Reshaping a nanobody against a thioredoxin family protein

The surface this nanobody covers is mostly polar: the end of a helix and an asparagine-rich loop, flanked by a proline and tyrosine on one side and a pair of glutamates on the other. It belongs to a thioredoxin family protein from Plebeiobacterium, and the sequence used may be just one domain.

Target: MQTVTTHHEFEEKTNNNQGVIFYFSHDECSVCKVLLPKINEMVEEHFPYMQLCYCNIKLSPELAAQNRIFAVPSILVYFEEKPYFQFSRNLSISELKNAITRPYQMIFG

Starting nanobody: QVQLQESGGGLVQPGGSLRLSCAASGSISSLLSVGWYRQPPGKQREWVATIFRTGKTNYADSVKGRFAISRDNAKNTVYLQMNDLKPEDTAVYYCNAKHRGTESWGQGTQVTVSS

Structure prediction before any mutation:
Amino acid sequence: MQTVTTHHEFEEKTNNNQGVIFYFSHDECSVCKVLLPKINEMVEEHFPYMQLCYCNIKLSPELAAQNRIFAVPSILVYFEEKPYFQFSRNLSISELKNAITRPYQMIFG
Amino acid sequence: QVQLQESGGGLVQPGGSLRLSCAASGSISSLLSVGWYRQPPGKQREWVATIFRTGKTNYADSVKGRFAISRDNAKNTVYLQMNDLKPEDTAVYYCNAKHRGTESWGQGTQVTVSS
């Protein structure tokens, strides 16, 4: 899983992947630690052409603020350089999967 | 893991053209994307252009209209056609292939634009 710390790295991911999931977290978030492997498994199984990137908001507070990330865990989904979805603390894996499925199919077939 | 080899670099006068090639050791149709990056003398490496598995392309603003990325899946090769070259295009050009969760880089090919 690739990490993103700087704005430059964030833009590189959005410009060079047609689908990206950014997972915002930090080391002290117990819920984040439990949720991340479940998200990774779901993405590997259902969305193999999407990248999953990790952003530590304590290391990258400006990047989090620029993307309006105010709580962890949060997920920001990009397709074709544009933000499509933002999910925060009360996200469920099935809600994330359901939201991504149609745009994913339209881009990747 | 795919291995990448760039070729086609050289010395060219301003306004000239070059075509770079990136040959992959495996099928490029299974990659998420293949892109070109460049490192100008004394500067950090910067993104130039990308071709995605869907065939869609994307370009840095500094090269739009002058450069064209393309691919030949049968030859497992990605090309960068560079037209109207300027001295500021002088750099080592690197090919990059993206898989889910990882990427591969070539060794680079030198492009020098000088009169």

Numbering runs sequentially along each chain and follows no antibody scheme. Every structure and binding change here comes from computation, with no measurement to confirm it. Each mutant is built from, and compared with, the current lead, meaning the best design so far. Replacements are always in the binder.

1. Q: Binder L32, in CDR1, rests against target Y49 and Q51. What does L to A at position 32 do? A: The replacement is predicted to be harmless, and the starting design stays the lead. Alanine keeps Y49 but loses Q51, while hydrogen bonds shift elsewhere. The bulk of leucine seems dispensable.

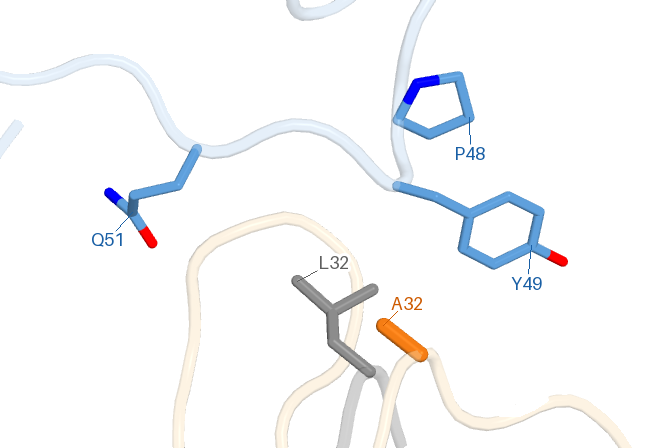
L to A at binder position 32 near target P48, Y49 and Q51, with the old side chain gray, the new one orange and target residues blue. Each close-up shows one of several predicted models, with close polar atoms joined by dashes; the description keeps to bonds found in a majority of the models.

2. Q: What about L to T at position 32, again replacing the leucine beside target Y49 and Q51? A: Predicted affinity rises, and this mutant becomes the current lead. Threonine keeps Y49, and the surrounding shifts resemble those with alanine, but binder K98 also gains a hydrogen bond to target N17. The benefit may come from how the whole interface settles.

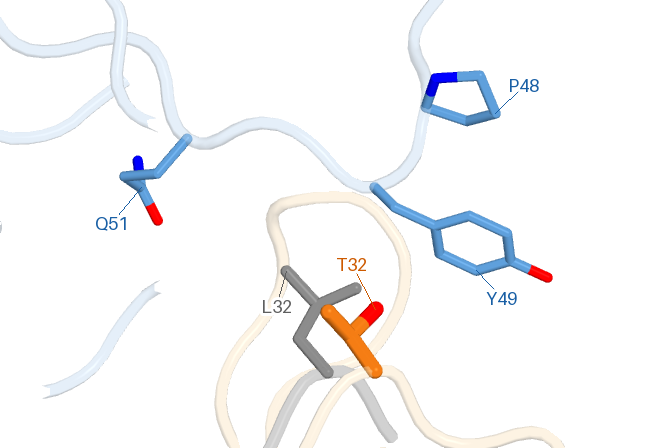
L to T at position 32, with target P48, Y49 and Q51.

3. Q: Binder T54 in CDR2 touches and hydrogen-bonds to target Q18. In CDR3, R100 lies against target P48 and T102 has no lasting contact. How do T to N at position 54, R to G at position 100 and T to D at position 102 fare together? A: Predicted affinity holds level, and the lead stands. N54 keeps the Q18 bond, G100 grazes P48 and Y49, and D102 stays clear. Opposing effects could be cancelling.

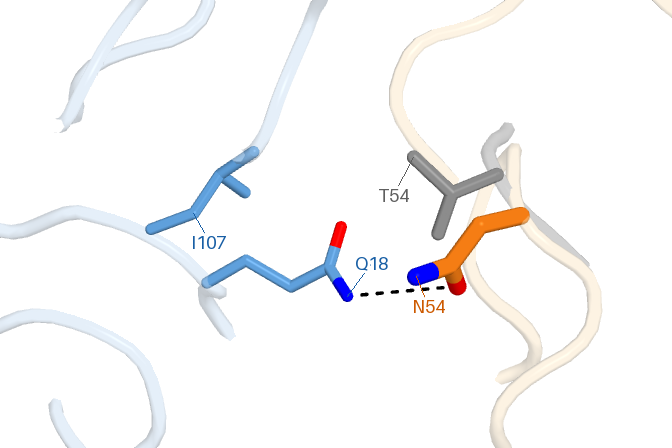
T to N at position 54, with target Q18 and I107.

4. Q: H99, in the lead's CDR3, makes no consistent contact with the target. What follows from H to R at position 99? A: A large predicted loss. Arginine finds no regular partner either, so the contacts leave this unexplained. An effect on the loop's shape is possible.

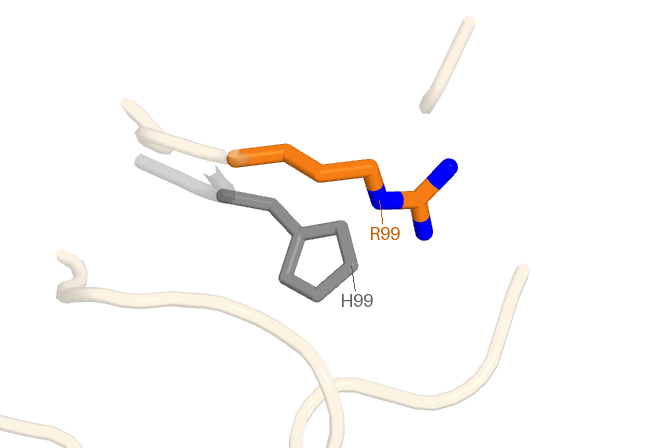
H to R at binder position 99, with no target residue close enough to draw.

5. Q: Binder N58 in CDR2 hydrogen-bonds to target E81 and the backbone of target N15. How does N to Q at position 58 compare? A: It scores far below the current lead. Glutamine holds E81 but misses N15. Its amide sits one carbon farther out, probably a poor spacing for bridging the two.

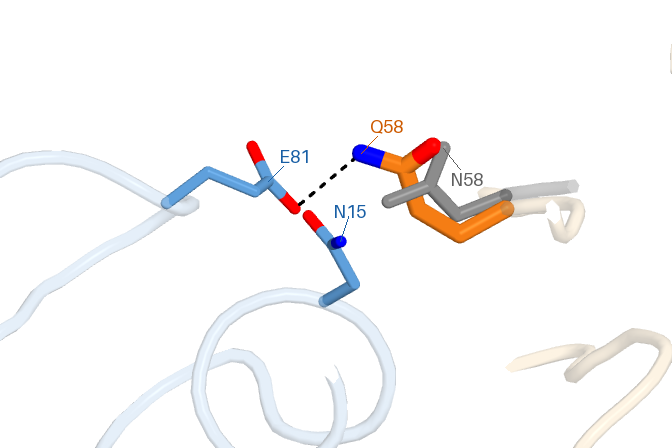
N to Q at position 58, with target N15 and E81.

6. Q: Binder F52 in CDR2 covers target N16, N17 and Q18. K98 hydrogen-bonds to N17 near the like charge of target K13, and R100 meets P48. What comes of F to M at position 52, K to V at position 98 and R to T at position 100? A: The modelled interface deteriorates severely, and the binder can no longer be placed reliably. With a ring and two positive charges removed together, no one replacement can be blamed.

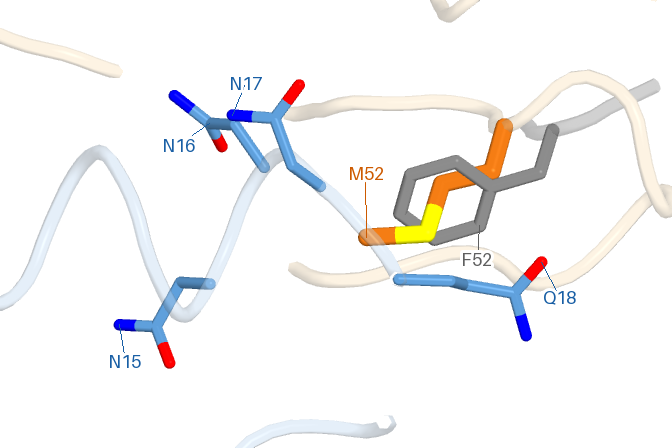
F to M at position 52, with target N15 through Q18.

7. Q: What does R to G at position 100 do alone, replacing the arginine against target P48? A: Predicted affinity falls steeply. Glycine only brushes P48, and may also leave CDR3 too flexible. The accompanying replacements in mutant 3 apparently offset this cost.

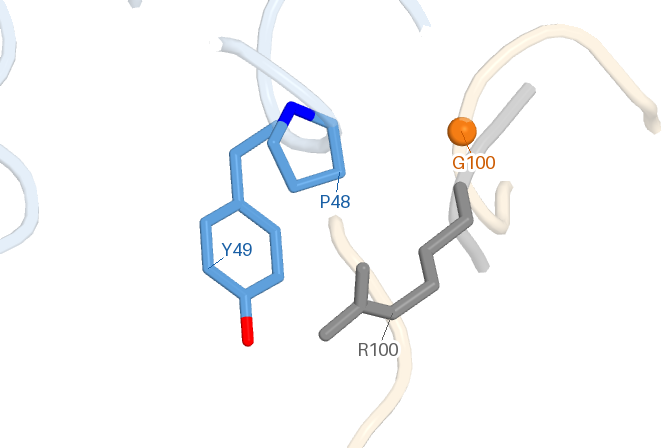
R to G at position 100, with target P48 and Y49.

8. Q: The binder's F52 ring lies across target N16 through Q18. What is the effect of F to R at position 52? A: It is predicted to be very harmful, and no trustworthy binding arrangement emerges. Although the loop is polar, a flexible, charged chain seems a poor substitute for a flat ring resting on it.

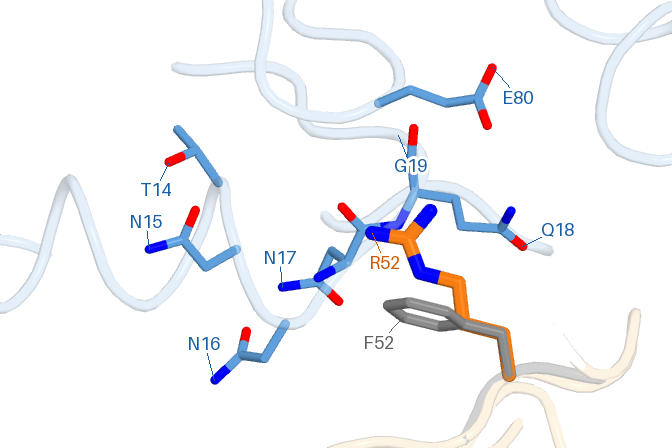
F to R at position 52, drawn in the lead's pose with target T14 through G19 and E80.

9. Q: Binder R53 touches target Y49 and hydrogen-bonds to the F108 backbone, N58 bridges N15 and E81, and E103 hydrogen-bonds to target Q2. What about R to I at position 53, N to K at position 58 and E to Q at position 103? A: The combination brings a heavy predicted loss. I53 nestles against Y49 and F108 without the hydrogen bond, and Q103 hardly reaches Q2. K58 keeps the N15 bond and forms a salt bridge with E81. That attractive pairing is not enough, though the cause of the loss cannot be isolated.

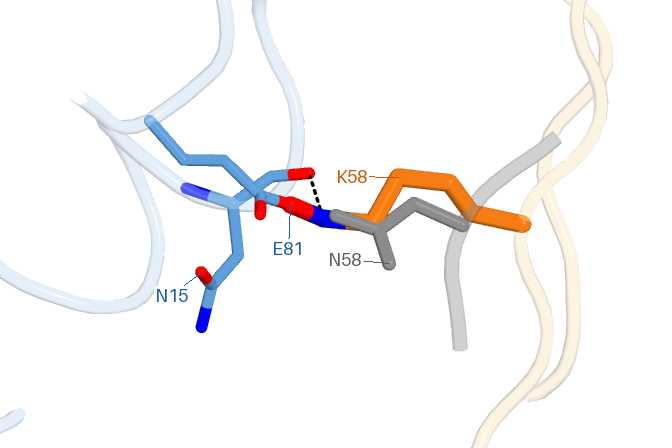
N to K at position 58, with target N15 and E81.

10. Q: Binder R100 leans on target P48. How does R to L at position 100 fare? A: This mutant scores well below the lead. Leucine contacts both P48 and Y49, so lost packing does not explain it. Arginine's charge or its influence on the loop may matter.

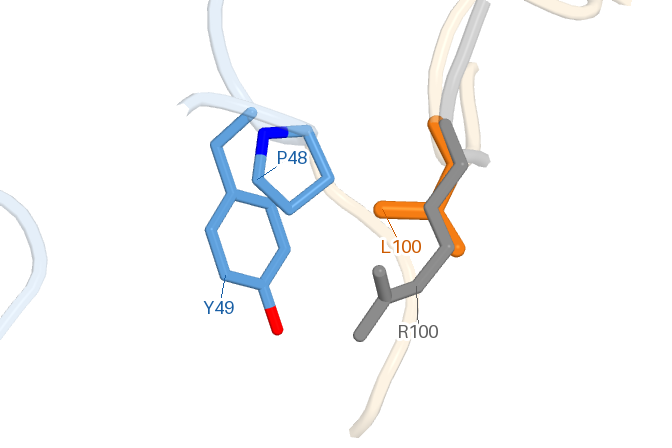
R to L at position 100, with target P48 and Y49.

11. Q: What happens with F to L at position 52, where the binder's ring covers target N16 through Q18? A: Predicted affinity falls sharply, and the binder's placement becomes uncertain. Leucine is hydrophobic but branched, which suggests that the ring's size and flatness count.

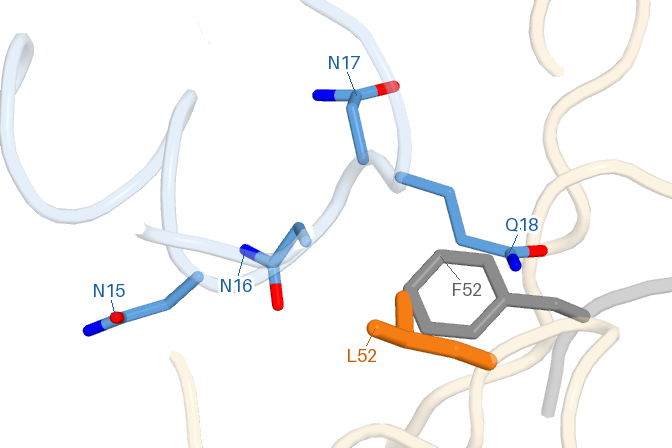
F to L at position 52, with target N15 through Q18.

12. Q: Binder T32 sits against target Y49. What does T to G at position 32 bring? A: The modelled interface deteriorates markedly. Glycine scarcely meets Y49, and contacts around target E12 and N16 rearrange. Since alanine is tolerated, this position probably needs at least a methyl group, for packing or to steady CDR1.

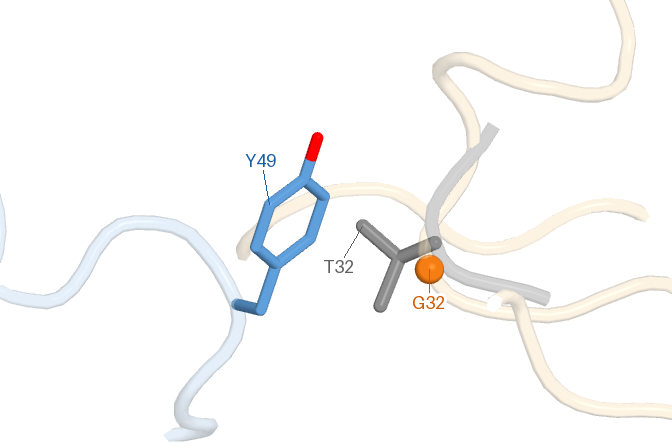
T to G at position 32, with target Y49.

13. Q: And R to S at position 100, in place of the arginine beside target P48? A: The predicted loss is large, with no dependable model of the complex. Small, polar serine joins glycine and leucine in failing to stand in for arginine alone, perhaps because this form of CDR3 relies on it.

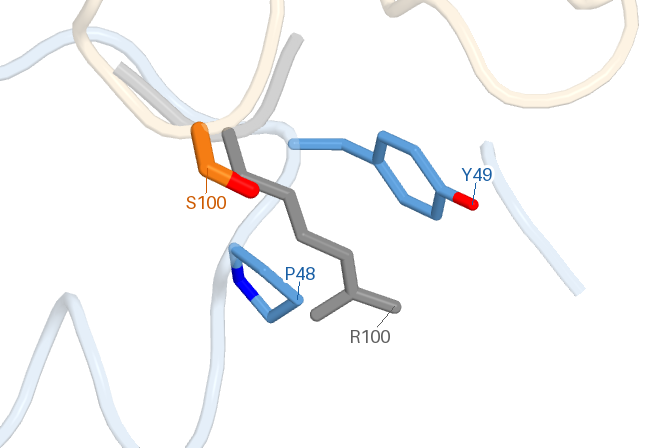
R to S at position 100, with target P48 and Y49.

14. Q: Binder T32 meets target Y49, T54 bonds to Q18, and K56 in CDR2 forms a salt bridge with E80. How do T to L at position 32, T to N at position 54 and K to R at position 56 combine? A: Predicted affinity falls. L32 touches Y49 and F108, N54 retains the Q18 bond, and R56 pairs with both E80 and E81. Undoing the helpful replacement at position 32 could contribute, but the effects are not separated here.

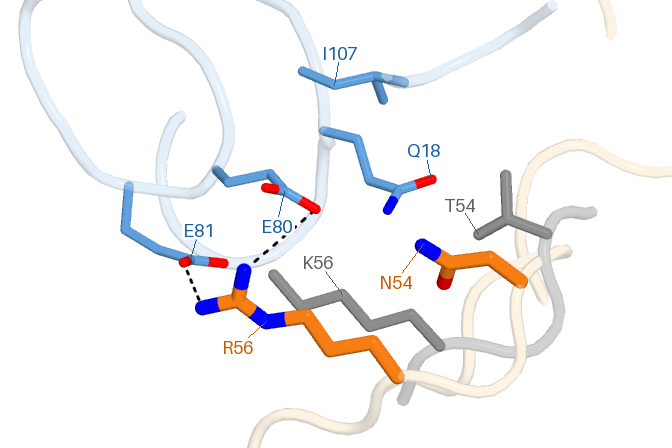
K to R at position 56 and T to N at position 54, with target Q18, E80, E81 and I107.

15. Q: Binder T32, F52 and E103 contact target Y49, the N16 loop and Q2, respectively. What results from T to L at position 32, F to Y at position 52 and E to Q at position 103? A: Together they are predicted to be very harmful, leaving the docking in doubt. Tyrosine's hydroxyl might not fit, but either of the other replacements could also be responsible.

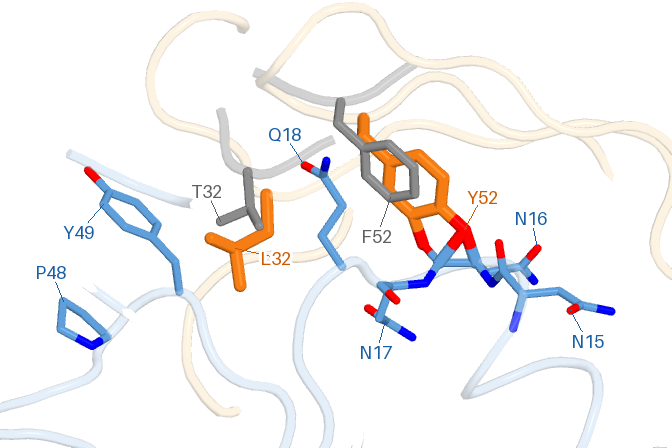
F to Y at position 52 and T to L at position 32, with target N15 through Q18, P48 and Y49.

16. Q: Binder S33 in CDR1 has no persistent contact, R100 touches target P48, and E103 bonds to Q2. What about S to N at position 33, R to H at position 100 and E to W at position 103? A: The mutant scores far below the lead. N33 hydrogen-bonds to N17 and the N16 backbone, and W103 lies against Q2 and bonds to Q51. However, H100 loses P48 and binder K98 trades N17 for Q51. The new bonds apparently cannot offset the disturbance.

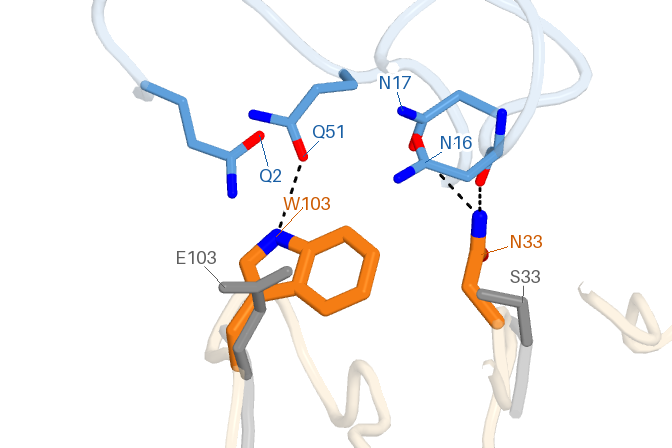
E to W at position 103 and S to N at position 33, with target Q2, N16, N17 and Q51.

17. Q: Binder F52 faces the amide-rich stretch of target N16, N17 and Q18. What does F to Q at position 52 do? A: Predicted affinity drops a long way, and the model settles on no convincing complex. Glutamine could hydrogen-bond in principle, but like arginine and leucine it lacks the broad aromatic face this loop seems to favor.

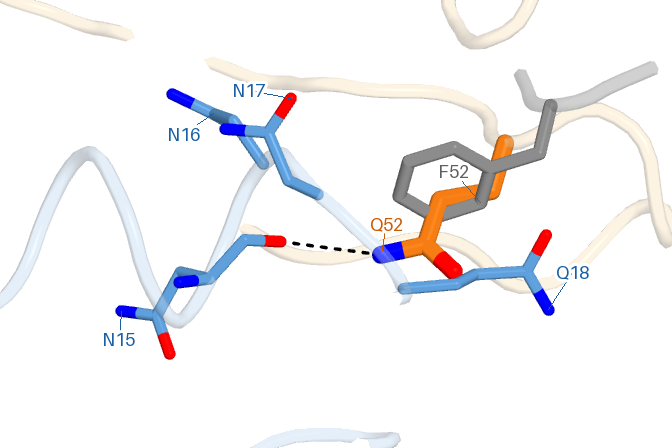
F to Q at position 52, with target N15 through Q18.

18. Q: Binder T54 touches and hydrogen-bonds to target Q18. What does T to N at position 54 do by itself? A: It gives a predicted gain, and this mutant becomes the current lead, carrying T32 and N54. Asparagine keeps the bond while giving up the packing. The contacts do not explain the gain, though an amide may suit Q18 or the CDR2 turn better. Other replacements evidently mask this benefit in mutants 3 and 14.

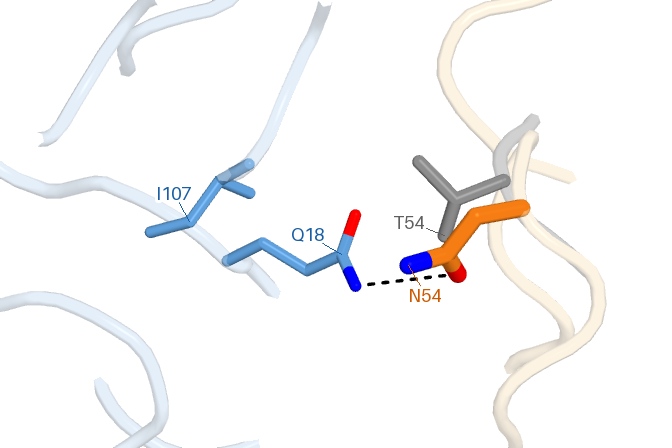
T to N at position 54, with target Q18 and I107.

19. Q: In this lead, T32 meets target Y49, R100 rests on P48 and Y49, and G101 skims P48. What follows from T to A at position 32, R to G at position 100 and G to N at position 101? A: The modelled interface improves, and all three replacements are carried forward. A32 keeps Y49. The G100 backbone hydrogen-bonds to Q51 and the P48 backbone, while N101 contacts target M1 and L52 and bonds to the L52 backbone. Binder K98 moves from N17 to N16, and E103 forms a salt bridge with K13. Glycine, costly alone in mutant 7, may here let CDR3 settle along the target's strand, but the credit belongs to the combination.

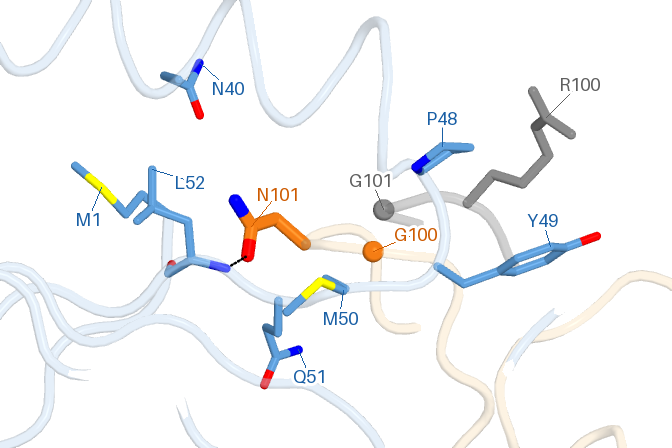
G to N at position 101 and R to G at position 100, with target M1, N40 and P48 through L52.

Mutant 19 is the best design overall. It differs from the start by A32, N54, G100 and N101, and scores far above it, with a confidently predicted interface.

Final nanobody: QVQLQESGGGLVQPGGSLRLSCAASGSISSLASVGWYRQPPGKQREWVATIFRNGKTNYADSVKGRFAISRDNAKNTVYLQMNDLKPEDTAVYYCNAKHGNTESWGQGTQVTVSS

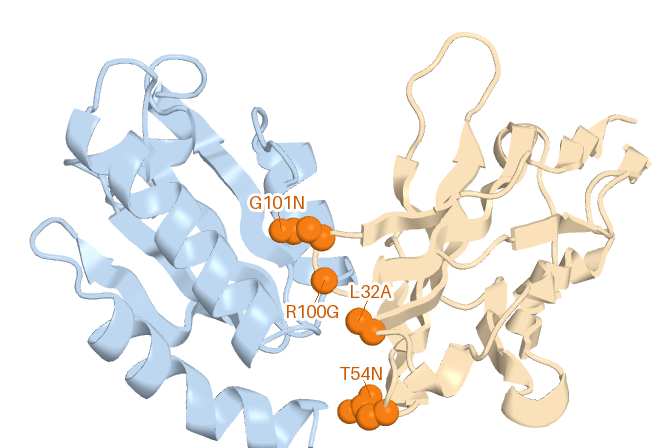
The final complex, with the target pale blue, the binder pale orange and side chains that differ from the start as orange spheres.

So what does this target want? The predictions favor phenylalanine at binder position 52, lying across target N16 through Q18. Around it, they favor asparagine at 54 for Q18, and at 58 to bridge N15 and E81. Target Y49 is best met by a small side chain at 32, threonine or alanine. The final model also holds the target through framework Y37 and W47 around N16, R53 at Y49 and F108, K56 at E80, K98 at N16 and E103 at K13, though none of these is tested alone.

In CDR3, the predictions favor hydrogen bonds along target P48, Q51 and L52, made by G100 and N101 in the company of A32 and N54. They argue against replacing R100 in isolation, giving up the ring at 52, lengthening 58 to glutamine, and placing glycine at 32 or arginine at 99. Added salt bridges or hydrogen bonds are no guarantee of a predicted gain when the rest of the fit changes with them.